Scientist: How does our starting minibinder sit on its target, a bacterial tautomerase cis-CaaD-like domain-containing protein?

Target: MPLWNIYHPQDAFSDADKQAIAERITALYTDLPKFYVGLVFHPVPKSSFFIGGERADDFVRISVDHIARQIHEDETRRRFLGAVGRLLAPYVADRGLRWEIHIDETPFGLWTIQDMRPPVPGTPQSEQWRADNRPSTPA

Starting design: MPDLSAMSAEELAAYLGELMRQFQRRVIFYYPGEEPLESPERRALFEAEAAEIARVIAYIRENPPEDLSGQVNTVEFVLDLFTAD

Colleague: The models cannot place it reliably. All structures here are computed, so read every binding effect as a prediction, not a measurement.

Scientist: What does F29Y+V78I do?

Colleague: Its predicted effect is negative. The binder gains a hydroxyl in a loop and a methylene in helix 3, but with neither pose dependable, contacts cannot say why.

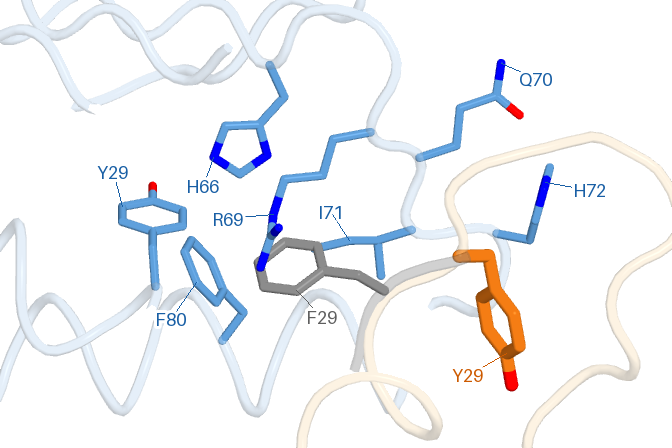
F29Y near target Y29, H66 and F80, with the old side chain gray, the new one orange and target residues blue. Each close-up shows one of several predicted models, with close polar atoms joined by dashes; the description keeps to bonds found in a majority of the models.

Scientist: And F29L+V78R, at the same positions?

Colleague: That is a poorer predicted binder than the start. It removes an aromatic ring and adds a charge, and its placement stays uncertain.

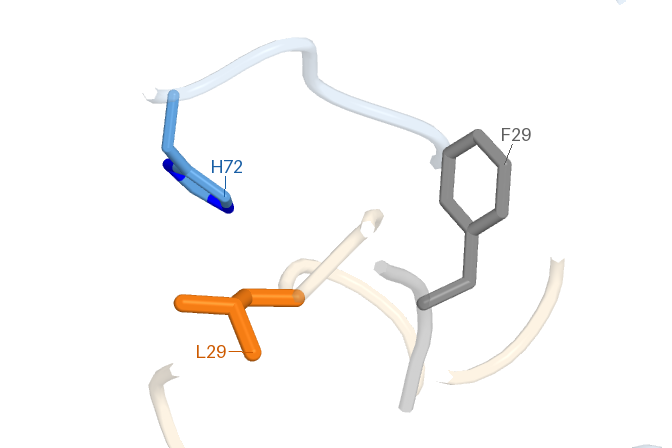
F29L near target H72, with the old binder overlaid on the new pose.

Scientist: What about E38I+F46L?

Colleague: It is computed to be unfavorable. A loop acid turns hydrophobic and helix 2 loses a ring, without a trustworthy pose emerging.

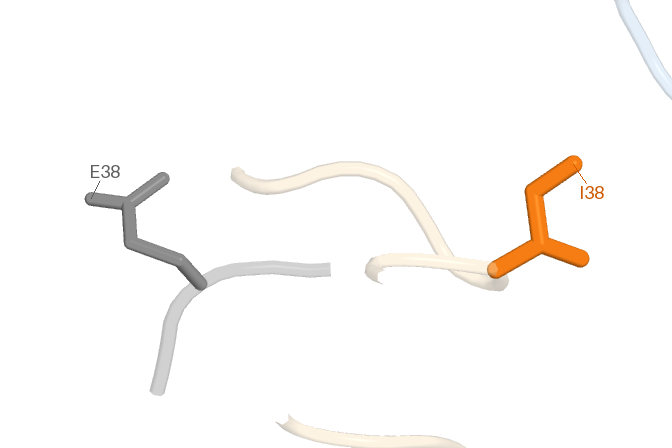
E38I, with the old binder overlaid on the new pose and no target residue nearby.

Scientist: F29K+R42M?

Colleague: The predicted effect is negative. Positive charge enters the loop and leaves helix 2, and the docking remains unresolved.

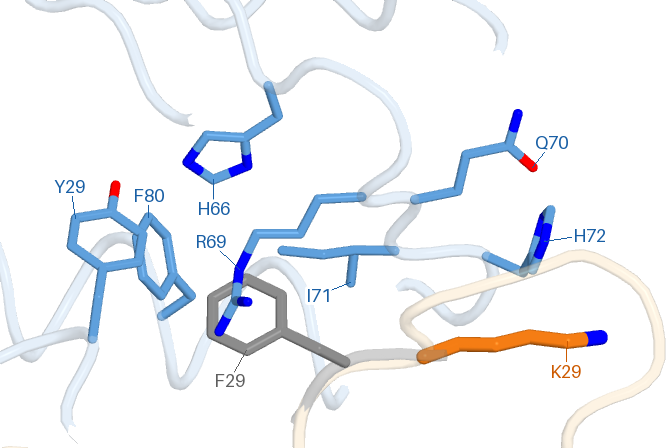
F29K near target Y29, R69, I71 and F80.

Scientist: How does Q24L+Y31V fare?

Colleague: It is a poorer predicted binder. Both mutations remove hydrogen-bonding groups, in helix 1 and the following loop, but there is no credible interface to interpret.

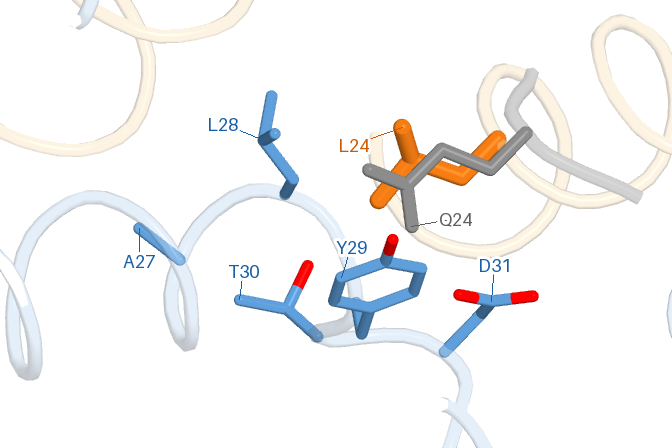
Q24L beside target residues A27 to D31.

Scientist: And R25H+F82L?

Colleague: This variant is computed to be unfavorable. Side chains shrink in helices 1 and 3, and the binder still finds no definite position.

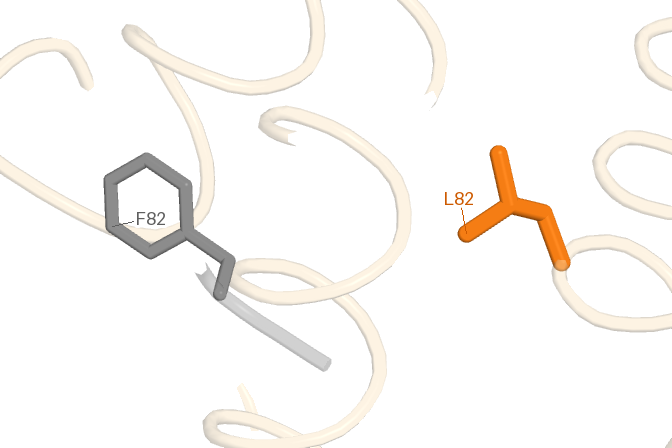
F82L, with the old binder overlaid on the new pose and no target residue nearby.

Scientist: What happens with A50T+F82Y?

Colleague: It is a far better predicted binder and becomes the incumbent, the design to beat. A defined pose appears, with Y82 in helix 3 resting against target R79, F80 and A83. Tyrosine may suit this partly hydrophobic, partly charged surface by pairing a ring with a polar tip. T50 in helix 2 has no lasting target contact, though the mutations arrive together and neither can take sole credit.

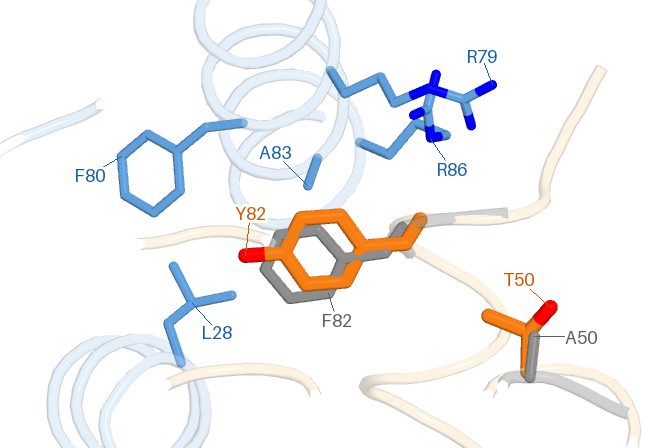
F82Y and A50T, with target R79, F80 and A83.

Scientist: Building on that, what does Q24N+Y30T do?

Colleague: The predicted effect is positive, so both mutations carry forward. Binder Q24 hydrogen-bonds to target T30 and the backbone of L28, T30 and D31. The shorter N24 keeps the bonds to T30 and the L28 backbone and adds one to the D31 side chain, trading away the other backbone bonds. In the binder's loop, T30 retains the tyrosine's backbone bond to target Q70 and its contact with H72, but stops packing against Q70.

Elsewhere, binder P32 reaches target F108, and binder E38 escapes the like charge of target E73. Those gains may outweigh binder R42 losing its salt bridge to target E75 and hydrogen bond to T76.

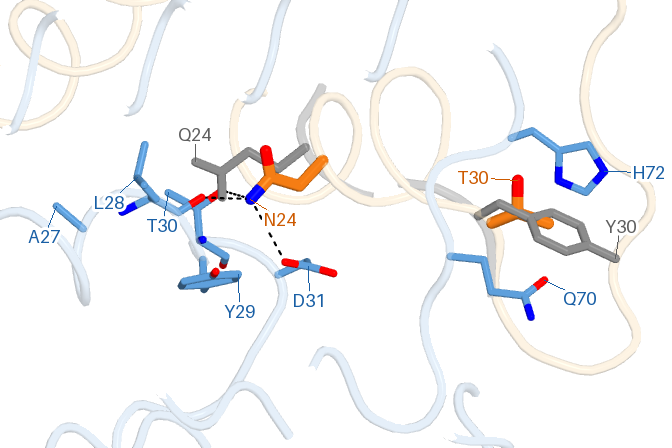
Q24N and Y30T, with target L28, T30, D31, Q70 and H72.

Scientist: What about P32R+F77L?

Colleague: That makes a poorer predicted binder than the incumbent. Loop residue P32 lies against target A68 and F108, whereas arginine keeps only F108. In helix 3, F77 meets target R24 and L87, but leucine reaches only R24. The thinner nonpolar packing is a plausible cause.

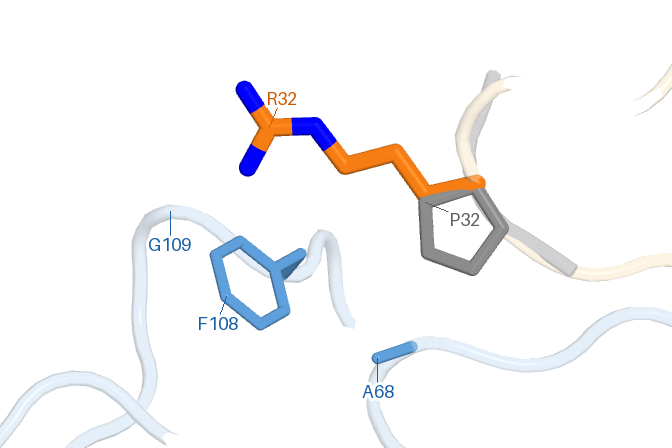
P32R beside target A68, F108 and G109.

Scientist: And N24Q+F46R?

Colleague: It is computed to be strongly unfavorable. The pose is no longer reliable, leaving in doubt N24's hydrogen bonds and F46's contact with target R79. Since the binder could dock with Q24 earlier, I suspect the new arginine, whose charge could repel R79.

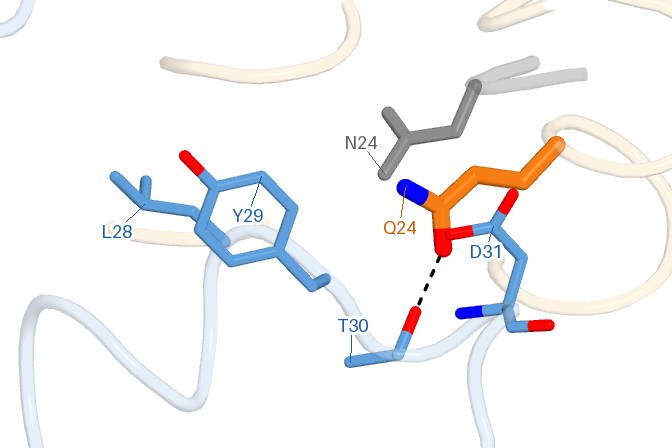
N24Q beside target L28, Y29, T30 and D31.

Scientist: How about I28L+F46D?

Colleague: The predicted effect is strongly negative, and again the placement becomes uncertain. I28 in helix 1 only grazes target Q70, I71, T76 and F80 in the incumbent. Aspartate could in principle attract target R79, but it lacks the broad face F46 lays against that residue. Either mutation could contribute.

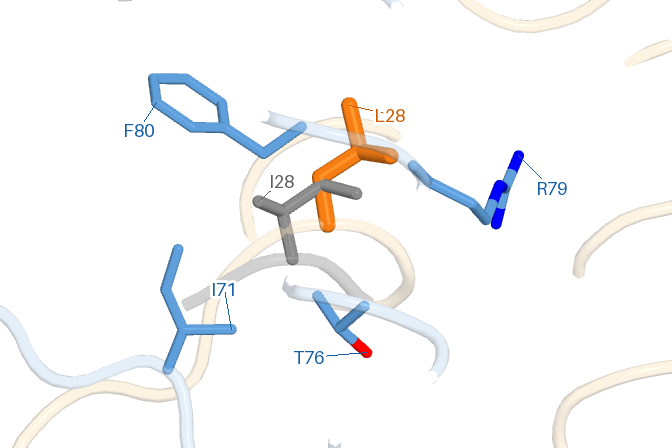
I28L near target I71, T76, R79 and F80.

Scientist: What does R42W+L81V give?

Colleague: A much poorer predicted binder. R42 in helix 2 contacts target T76 and forms a salt bridge with E73. Tryptophan lies against target E75, T76 and R79 and hydrogen-bonds to T76, but cannot pair charges. In helix 3, V81 keeps leucine's contacts with target A83 and R86 yet falls short of L87. Binder S39 also loses its backbone bond to target E73. The new packing apparently cannot repay these losses.

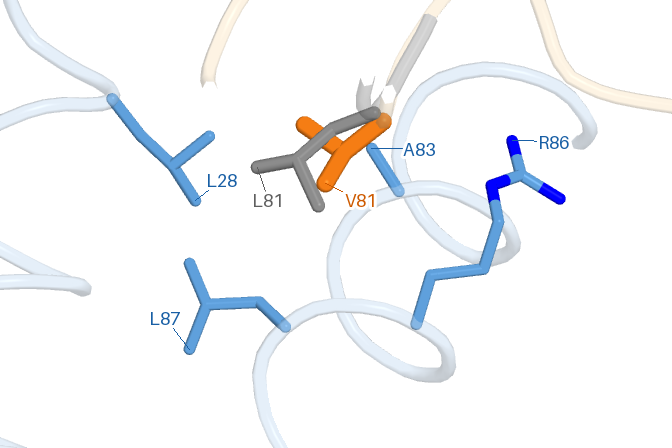
L81V near target A83, R86 and L87.

Scientist: And R42I+F46E?

Colleague: The pair is computed to be highly unfavorable. I42 still touches target E73 but loses the salt bridge and the T76 contact, and binder S39's backbone bond goes too. E46 replaces ring packing with a salt bridge to target R79, while binder R21 gains one to target E127. Exposed charge pairs compete with water, which may be why they fail to compensate.

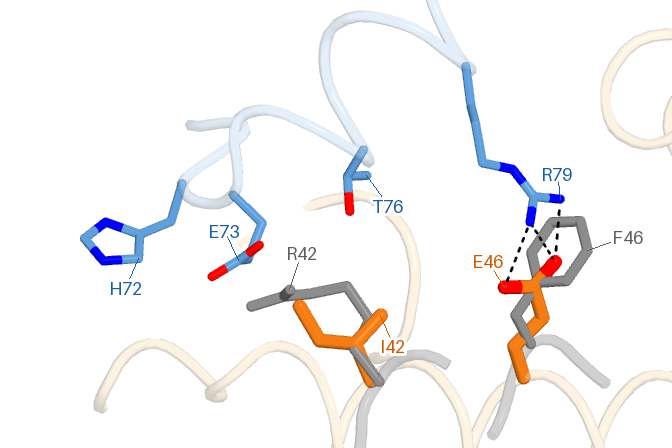
R42I and F46E, with target E73, T76 and R79.

Scientist: What about I28H+T74V?

Colleague: Its predicted effect is negative. Histidine makes glancing contacts much as isoleucine does, with target R79 replacing F80, and V74 in helix 3 brushes target A27 just as threonine does. Binder N24 loses its hydrogen bond to target D31, perhaps the more telling change.

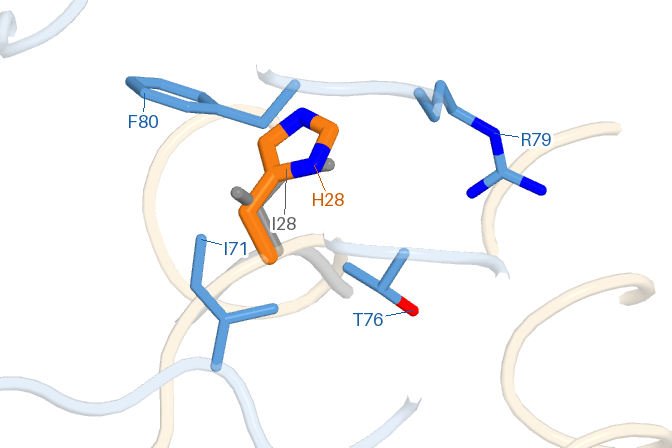
I28H near target I71, T76, R79 and F80.

Scientist: L81K+A84F?

Colleague: This is a far poorer predicted binder, and the contacts explain little of it. K81 keeps leucine's partners, target A83, R86 and L87. F84 in the terminal loop touches R86 as alanine does and adds a backbone bond to it. One possibility is that lysine's charge sits badly between a positive arginine and nonpolar residues.

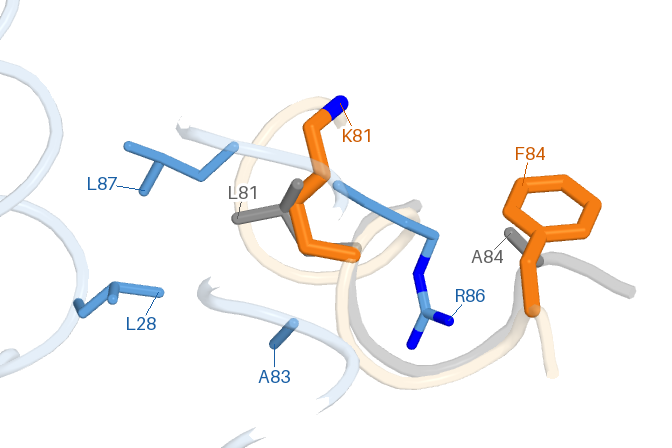
L81K and A84F, with target A83, R86 and L87.

Scientist: How does F46R+Y82L fare?

Colleague: It is computed to be very unfavorable. R46 puts positive charge beside target R79 where a ring had rested. L82 only skims target L28, R79 and A83, giving up tyrosine's closer fit and its F80 contact. Farther away, binder N24 loses its bond to target D31, and binder Y31 and P32 slip off target R69 and A68. Losing both rings around R79 may unsettle the wider interface, despite some new contacts elsewhere.

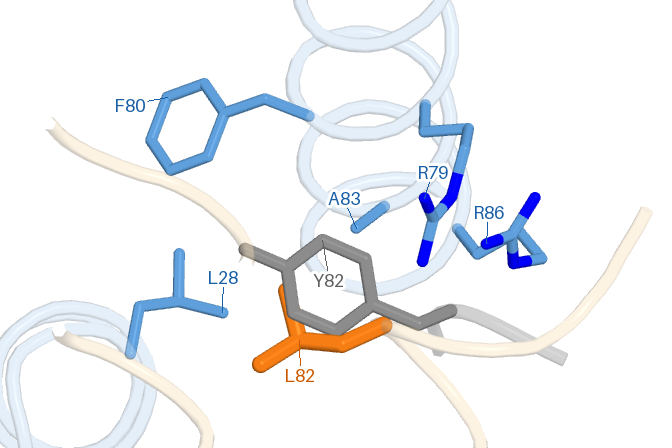
Y82L near target L28, R79, F80 and A83.

Scientist: What does P40A+E62R do?

Colleague: It is a better predicted binder and becomes the incumbent. Neither helix 2 position touches the target consistently, before or after, so an indirect effect on helix shape or overall charge is only a guess. Binder S39's backbone bond to target E73 disappears here too, suggesting it is dispensable.

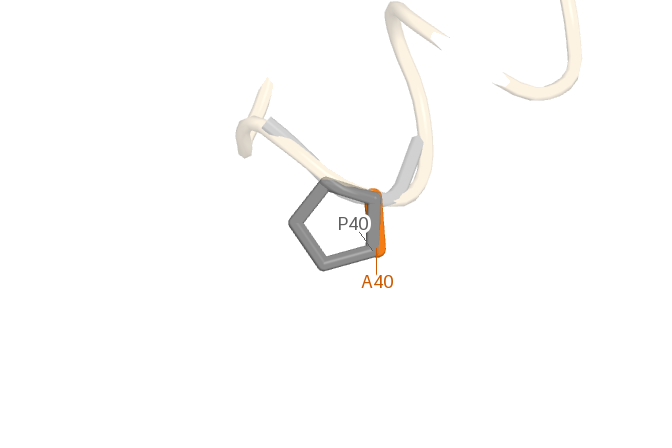
P40A, with no target residue close enough to draw.

Scientist: And M1G+Q22R?

Colleague: The predicted effect is essentially neutral, and the incumbent stays. Neither the binder's first residue nor position 22 in helix 1 engages the target steadily in either form.

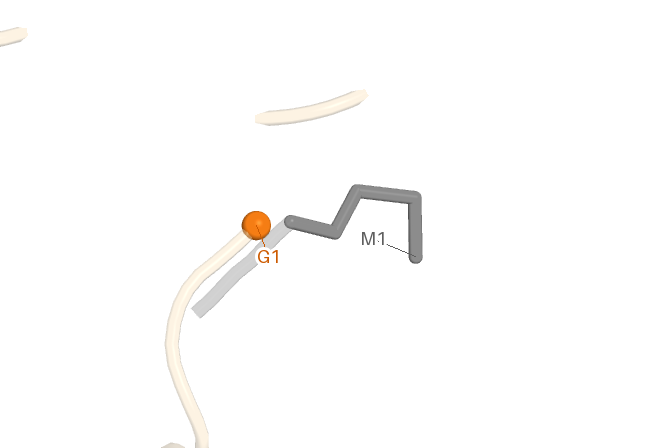
M1G, with no target residue close enough to draw.

Scientist: Which design comes out best overall?

Colleague: The one carrying Q24N+Y30T+P40A+A50T+E62R+F82Y. It is a far better predicted binder than the start, with a confidently modeled interface.

Final design: MPDLSAMSAEELAAYLGELMRQFNRRVIFTYPGEEPLESAERRALFEAETAEIARVIAYIRRNPPEDLSGQVNTVEFVLDLYTAD

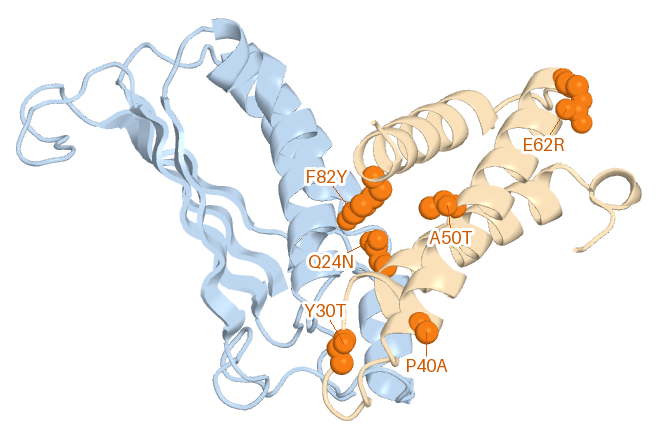
The final complex, with the target pale blue, the binder pale orange and side chains that differ from the start as orange spheres.

Scientist: So what does this target want from a binder?

Colleague: The predictions favor aromatic and hydrophobic side chains along the target's helical face: binder F46 against R79, Y82 against R79, F80 and A83, and F77 and L81 reaching L87. They favor positive charge opposite the acidic patch, where binder R42 pairs with E73 and R43 with E75.

At the target's loops, the best model uses a short amide, binder N24, to bond with L28, T30 and D31. Binder F29 nestles among target Y29, H66, R69, I71 and F80, while binder T30 bonds through its backbone to Q70. Binder Y31 hydrogen-bonds to target D31 and R69, and binder P32 covers A68 and F108.

Because the mutations come in pairs, single-position lessons remain inferences. Still, the predictions argue against either charge at binder position 46, a hydrophobic replacement for R42, a positive charge at 32 or 81, and smaller side chains at 77, 81 or 82.